# Shaping a nanobody against a barnase inhibitor

This site on a barnase inhibitor mixes acidic and basic side chains with exposed aromatic rings, across helices and loops. A binder must cover the greasy patches while finding partners for the polar groups it buries.

Target sequence: MKTVKIDTNKIVDWNSFHKVFSDTMGFPGFYGNNMNAWIDCMTDIDNPGTGMTSVLVGKNETLVIELSNGRDLKERLPEIHEAILECSAFVNLRKLEFNEKALIAVSTNA

Starting nanobody: DVQLQESGGGLVQAGGSLRLSCAASGSILSLYGIGWWRQAPGKEREFVARIGRTGMIYLADSVKGRFTISIDSAENTLALQMNRLKPEDTAVYYCFASGRSLYWGQGTQVTVSS

All structures and binding outcomes here are computed predictions, not laboratory measurements. Numbering is sequential along each chain, not by antibody convention. Residues belong to the binder unless labelled target, and each variant is compared with the baseline, the best design so far.

## M to L at position 56, L to K at position 102

Q: Could you tell me whether these mutations improve predicted affinity?

A: No, predicted affinity drops. In the baseline, M56 in CDR2 packs against target N34 and N36, and L102 in CDR3 against target N47. The variant has no reliable pose, so neither mutation can be singled out.

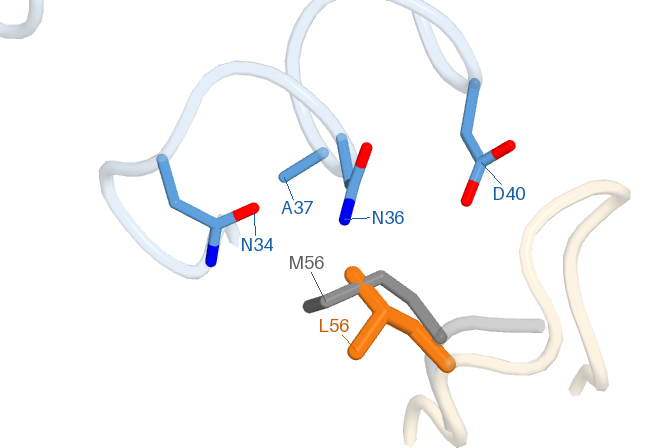
M to L at position 56 near target N34 and N36, with old side chains gray, new ones orange and target residues blue. These views use one predicted model apiece and draw its polar contacts as dashes; some don't hold up in repeat predictions, and the text doesn't count them.

## G to D at position 52, G to D at position 99

Q: If we make both mutations, do we lose predicted affinity?

A: Yes, it falls, and the pose becomes uncertain. G52 in CDR2 grazes target D40, while the G99 backbone in CDR3 hydrogen-bonds to target N47. Aspartate may crowd either spot or repel target D40.

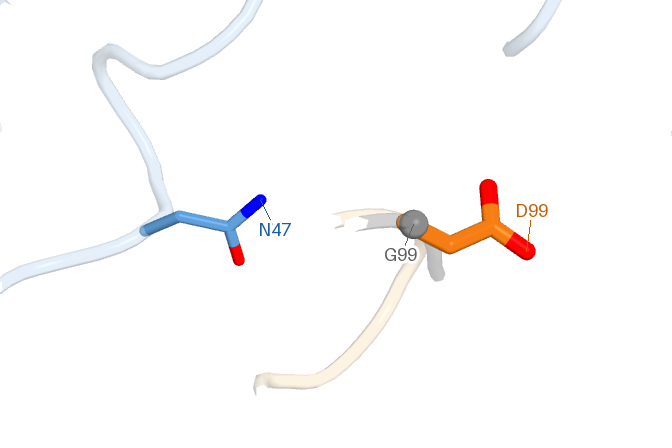
G to D at position 99 near target N47, overlaid on the baseline pose.

## Y to L at position 32, L to W at position 102

Q: With this pair, would the modelled binder hold on more firmly?

A: No, less firmly. Y32 in CDR1 rests on target T43 and R94. Leucine lacks its ring and hydroxyl, while tryptophan adds bulk near target N47. Either might hurt, but no dependable pose emerges.

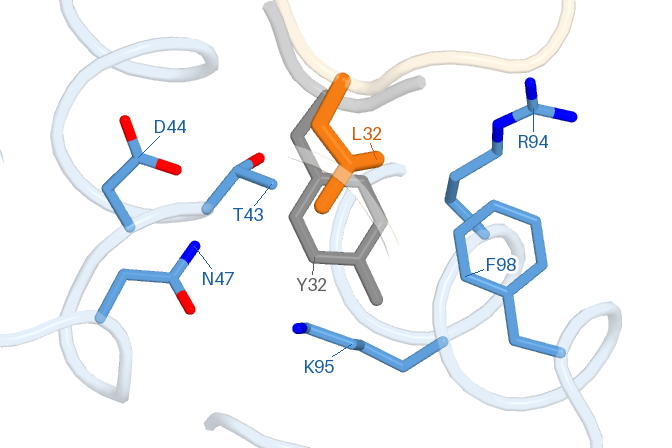
Y to L at position 32 near target T43 and R94.

## R to L at position 50, L to F at position 102

Q: Does this pair improve predicted affinity?

A: No, it drops, with no trustworthy pose. R50 in CDR2 forms a salt bridge with target D44 and packs on target M52. Leucine cannot pair with that acid, a plausible cost, though phenylalanine at 102 may contribute.

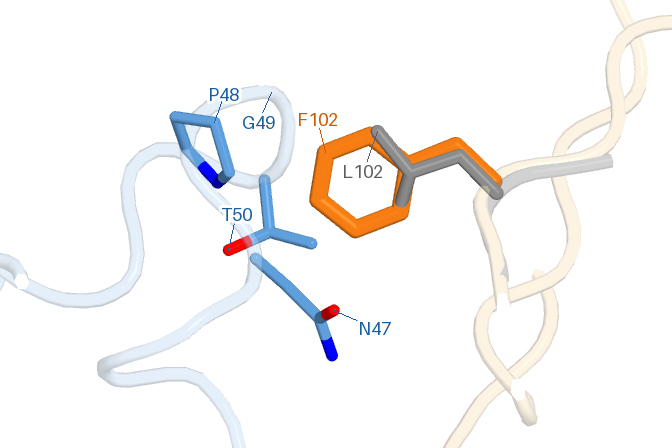
L to F at position 102 near target N47 to T50.

## Y to I at position 58, R to S at position 100

Q: If we shrink both side chains, do we lose predicted affinity?

A: Yes, it falls, and placement is unreliable. Y58 in CDR2 packs on target F30, A37 and D40, hydrogen-bonding to the last. R100 in CDR3 forms a salt bridge with target E100. Isoleucine cannot supply that hydrogen bond, nor serine that charge.

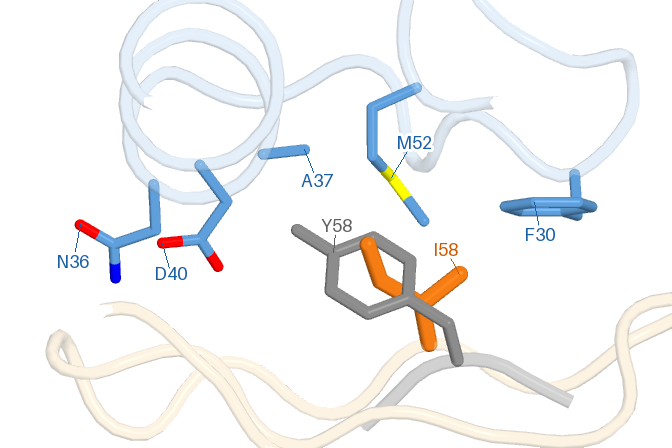
Y to I at position 58 near target F30, A37 and D40.

## L to Q at position 31, L to S at position 102

Q: Would these replacements give a firmer predicted hold?

A: No, a looser one, without a convincing pose. L31 in CDR1 only brushes target R94, so serine's smaller surface against target N47 is a possible, unisolated cause.

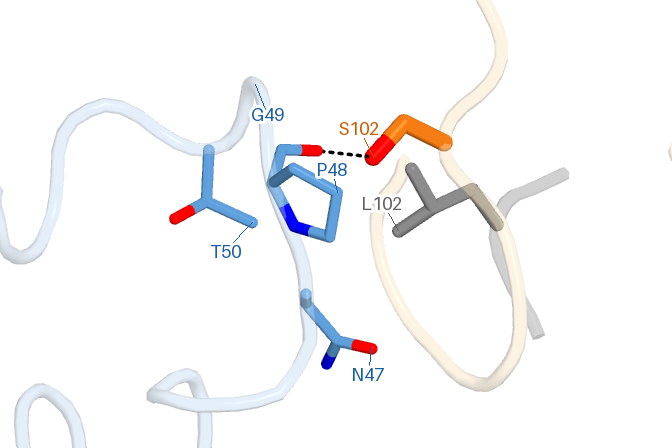
L to S at position 102 near target N47 to T50.

## M to S at position 56, G to L at position 99

Q: Could you say whether these mutations raise predicted affinity?

A: No, it drops, and docking is uncertain. Serine offers less surface to target N34 and N36, while leucine may distort the backbone that bonds to target N47.

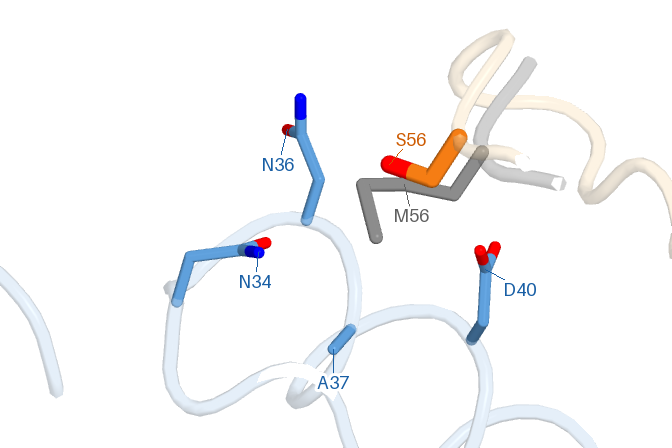
M to S at position 56 near target N34 and N36.

## L to G at position 29, L to E at position 59

Q: If we replace these leucines, do we lose predicted affinity?

A: No, it is kept, and so is the baseline. Position 29 in CDR1 goes from grazing target R94 to a backbone hydrogen bond with it, while 59 in CDR2 still just brushes target F30. S98 in CDR3 loses its bond to target N47, perhaps offsetting the gain.

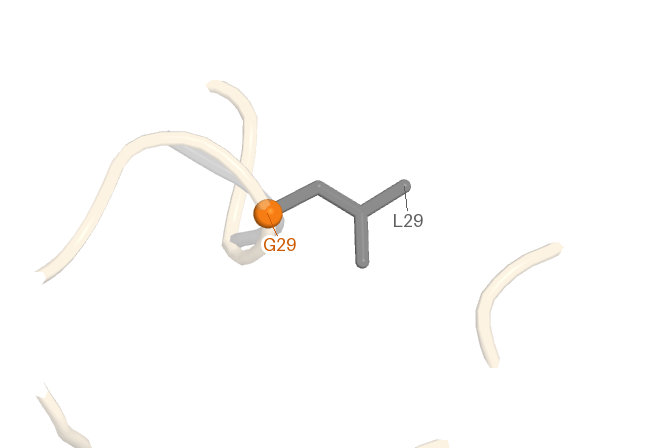
L to G at position 29, with no target residue close enough to draw.

## L to D at position 29, M to T at position 56

Q: With this pair, would the modelled grip be firmer?

A: No, about as firm as before, and the baseline stays. D29 also bonds to target R94 through its backbone. T56 gives up methionine's packing and only skims target N36 and D40, suggesting methionine is dispensable.

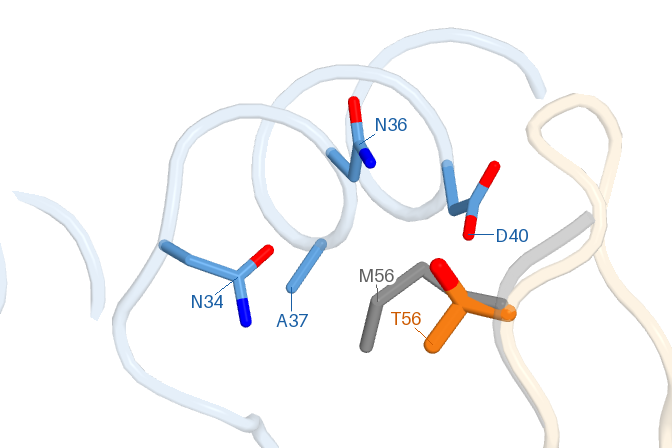
M to T at position 56 near target N34, N36 and D40.

## Y to W at position 58, L to Q at position 102

Q: Is predicted affinity improved by these mutations?

A: No, it drops, with no credible pose. Tryptophan is aromatic but lacks tyrosine's hydroxyl for target D40. Position 102 has now lost with five replacements, though always alongside another mutation.

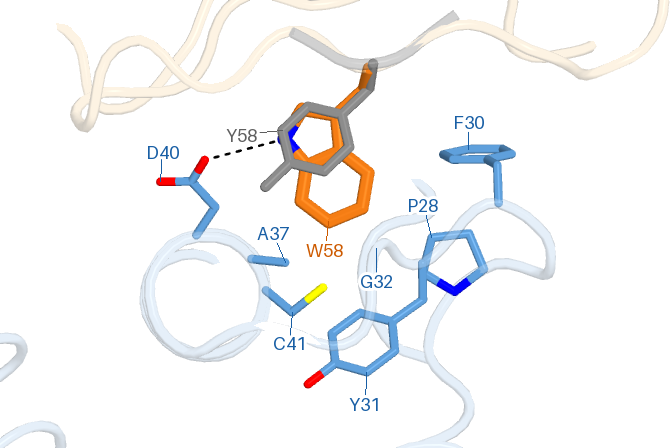
Y to W at position 58 near target F30, A37 and D40.

## S to T at position 30, Y to R at position 58

Q: If we make these mutations, do we lose predicted affinity?

A: Yes, it falls, and the pose is unresolved. S30 in CDR1 bonds to target R94 through its backbone, which threonine could preserve. Arginine might pair with target D40, but probably replaces the ring against target F30 poorly.

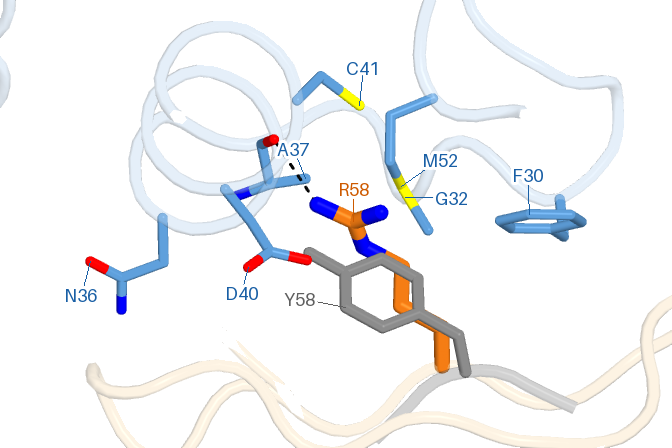
Y to R at position 58 near target F30, A37 and D40.

## S to R at position 30, G to L at position 99

Q: Would this pair make the computed hold firmer?

A: No, less firm, with no settled pose. Arginine brings like charge toward target R94, and every variant replacing G99 has lost, hinting that this loop needs glycine's flexibility.

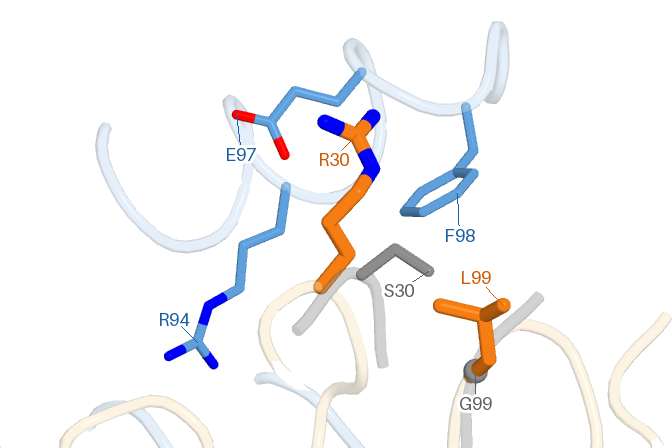
G to L at position 99 and S to R at position 30, with target R94, E97 and F98.

## R to L at position 53, R to V at position 100

Q: Could you tell me whether replacing these arginines improves predicted affinity?

A: Yes, it improves greatly, and this becomes the baseline. R53 in CDR2 hydrogen-bonds to target T43 and the backbones of target F90 and V91, but sits near positively charged target R94. L53 instead packs on that arginine and keeps the backbone bond to target D40.

V100 loses the salt bridge, packing on target E100 and retaining a backbone bond to target K59. Y32 leaves target R94, packs on target K95 and F98, and hydrogen-bonds to target E100. Relieved repulsion and this reseating plausibly explain the gain, though neither mutation is isolated.

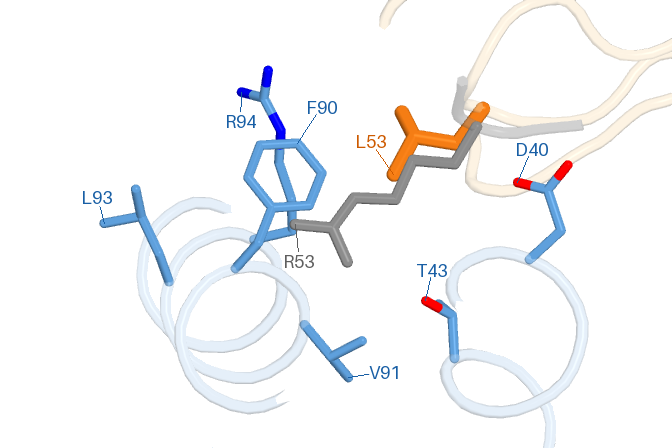
R to L at position 53 near target T43, F90 and R94.

## L to K at position 31, Y to M at position 32

Q: If we make both CDR1 mutations, do we lose predicted affinity?

A: Yes, it falls sharply, leaving no reliable pose. Methionine lacks the ring lying on target T43, K95 and F98 and the hydroxyl for target E100. Lysine, replacing a leucine that grazes target F98, may also dislike the basic surroundings.

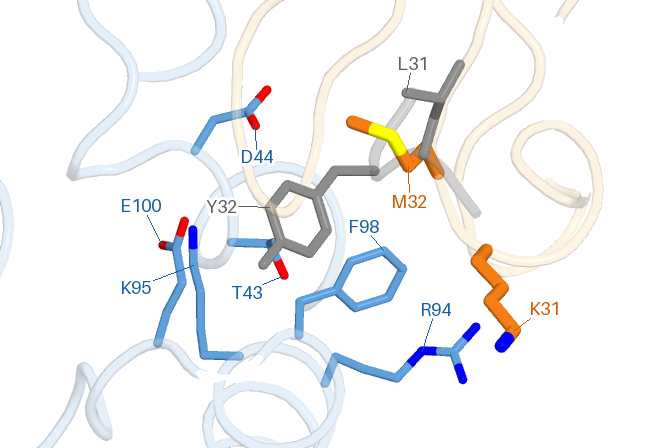
Y to M at position 32 and L to K at position 31, near target K95, F98 and E100.

## L to F at position 31, V to R at position 100

Q: With this pair, would the modelled binder hold on more firmly?

A: Yes, more firmly, making a new baseline. F31 still only grazes target F98, and R100 keeps valine's contacts without regaining the salt bridge. L102 gains a backbone bond to target N47, but contacts otherwise explain little. Arginine's successful return suggests the earlier leap owed more to L53.

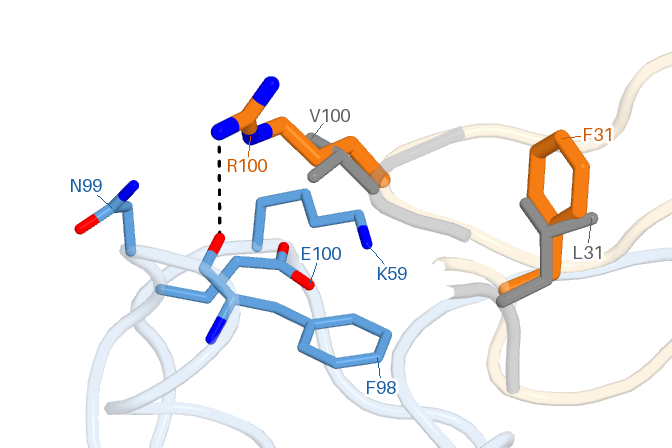
V to R at position 100 and L to F at position 31, near target K59, F98 and E100.

## Y to F at position 32, L to I at position 53

Q: Do these conservative mutations improve predicted affinity?

A: No, it drops steeply. F32 preserves the packing but cannot hydrogen-bond to target E100. I53 keeps leucine's contacts and adds target F98, while S101 and L102 lose their backbone bonds to target N47. The missing hydroxyl is a likely cause, though isoleucine's branching could contribute.

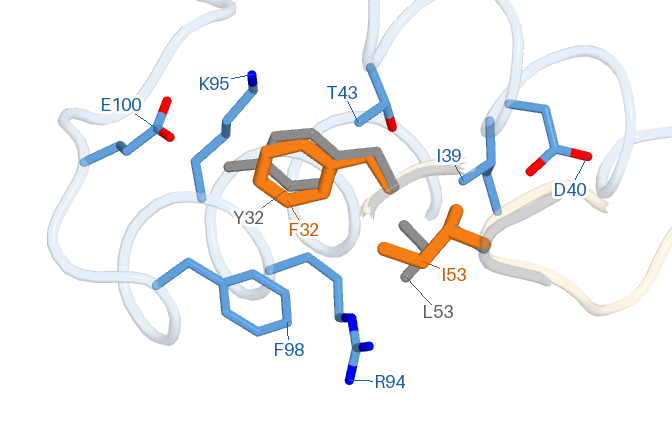
Y to F at position 32 and L to I at position 53, near target R94, F98 and E100.

## Y to F at position 32, G to A at position 52

Q: If we make this pair, do we lose predicted affinity?

A: Yes, heavily, and the pose becomes doubtful. Alanine may crowd target D40, but two large losses sharing F32 point toward the hydroxyl's importance.

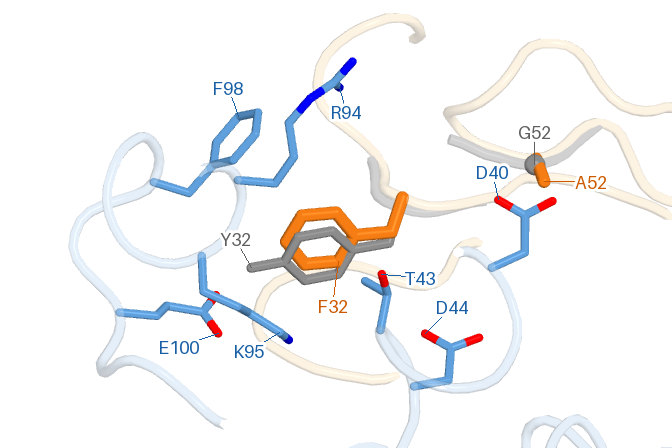
Y to F at position 32 and G to A at position 52, near target D40 and E100.

## T to R at position 54, M to N at position 56

Q: Would these CDR2 mutations give a firmer predicted hold?

A: Yes, firmer, and both are carried forward. T54 packs on target N36, I39 and D40 and hydrogen-bonds to the last. R54 trades this for packing and a hydrogen bond with target N36. N56 keeps contact with target N36 but leaves target N34.

L53 now also reaches target N36, and Y32 gains packing and a backbone bond with target R94. Polar partners may suit the target's asparagine, though credit cannot be divided.

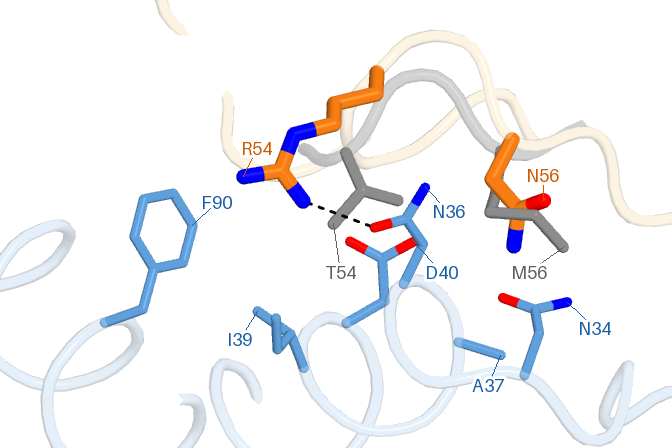
T to R at position 54 and M to N at position 56, near target N34, N36 and D40.

## What this target wants

The best design carries F31, L53, R54 and N56. It has a confidently modelled interface and is predicted to bind far better than the start.

Final sequence: DVQLQESGGGLVQAGGSLRLSCAASGSILSFYGIGWWRQAPGKEREFVARIGLRGNIYLADSVKGRFTISIDSAENTLALQMNRLKPEDTAVYYCFASGRSLYWGQGTQVTVSS

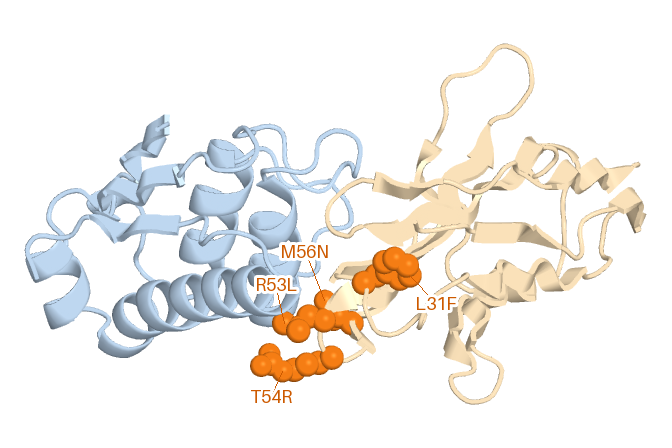
The final complex, with target pale blue, binder pale orange and side chains differing from the start as orange spheres.

The predictions favor two tyrosines, each offering a ring and a hydroxyl: Y32 against target K95, F98 and E100, and Y58 against target F30 and D40. They favor R50 opposite target D44, leucine at 53 against target F90 and R94, and polar side chains at 54 and 56 around target N36. In CDR3, S98 and the backbones of G99, S101 and L102 supply hydrogen bonds to target N47.

Positions 29 and 59 appear tolerant. The predictions argue against removing either tyrosine's hydroxyl, placing positive charge beside target R94, enlarging G52 or G99, and replacing L102. Because every variant changes two positions, these preferences remain inferences.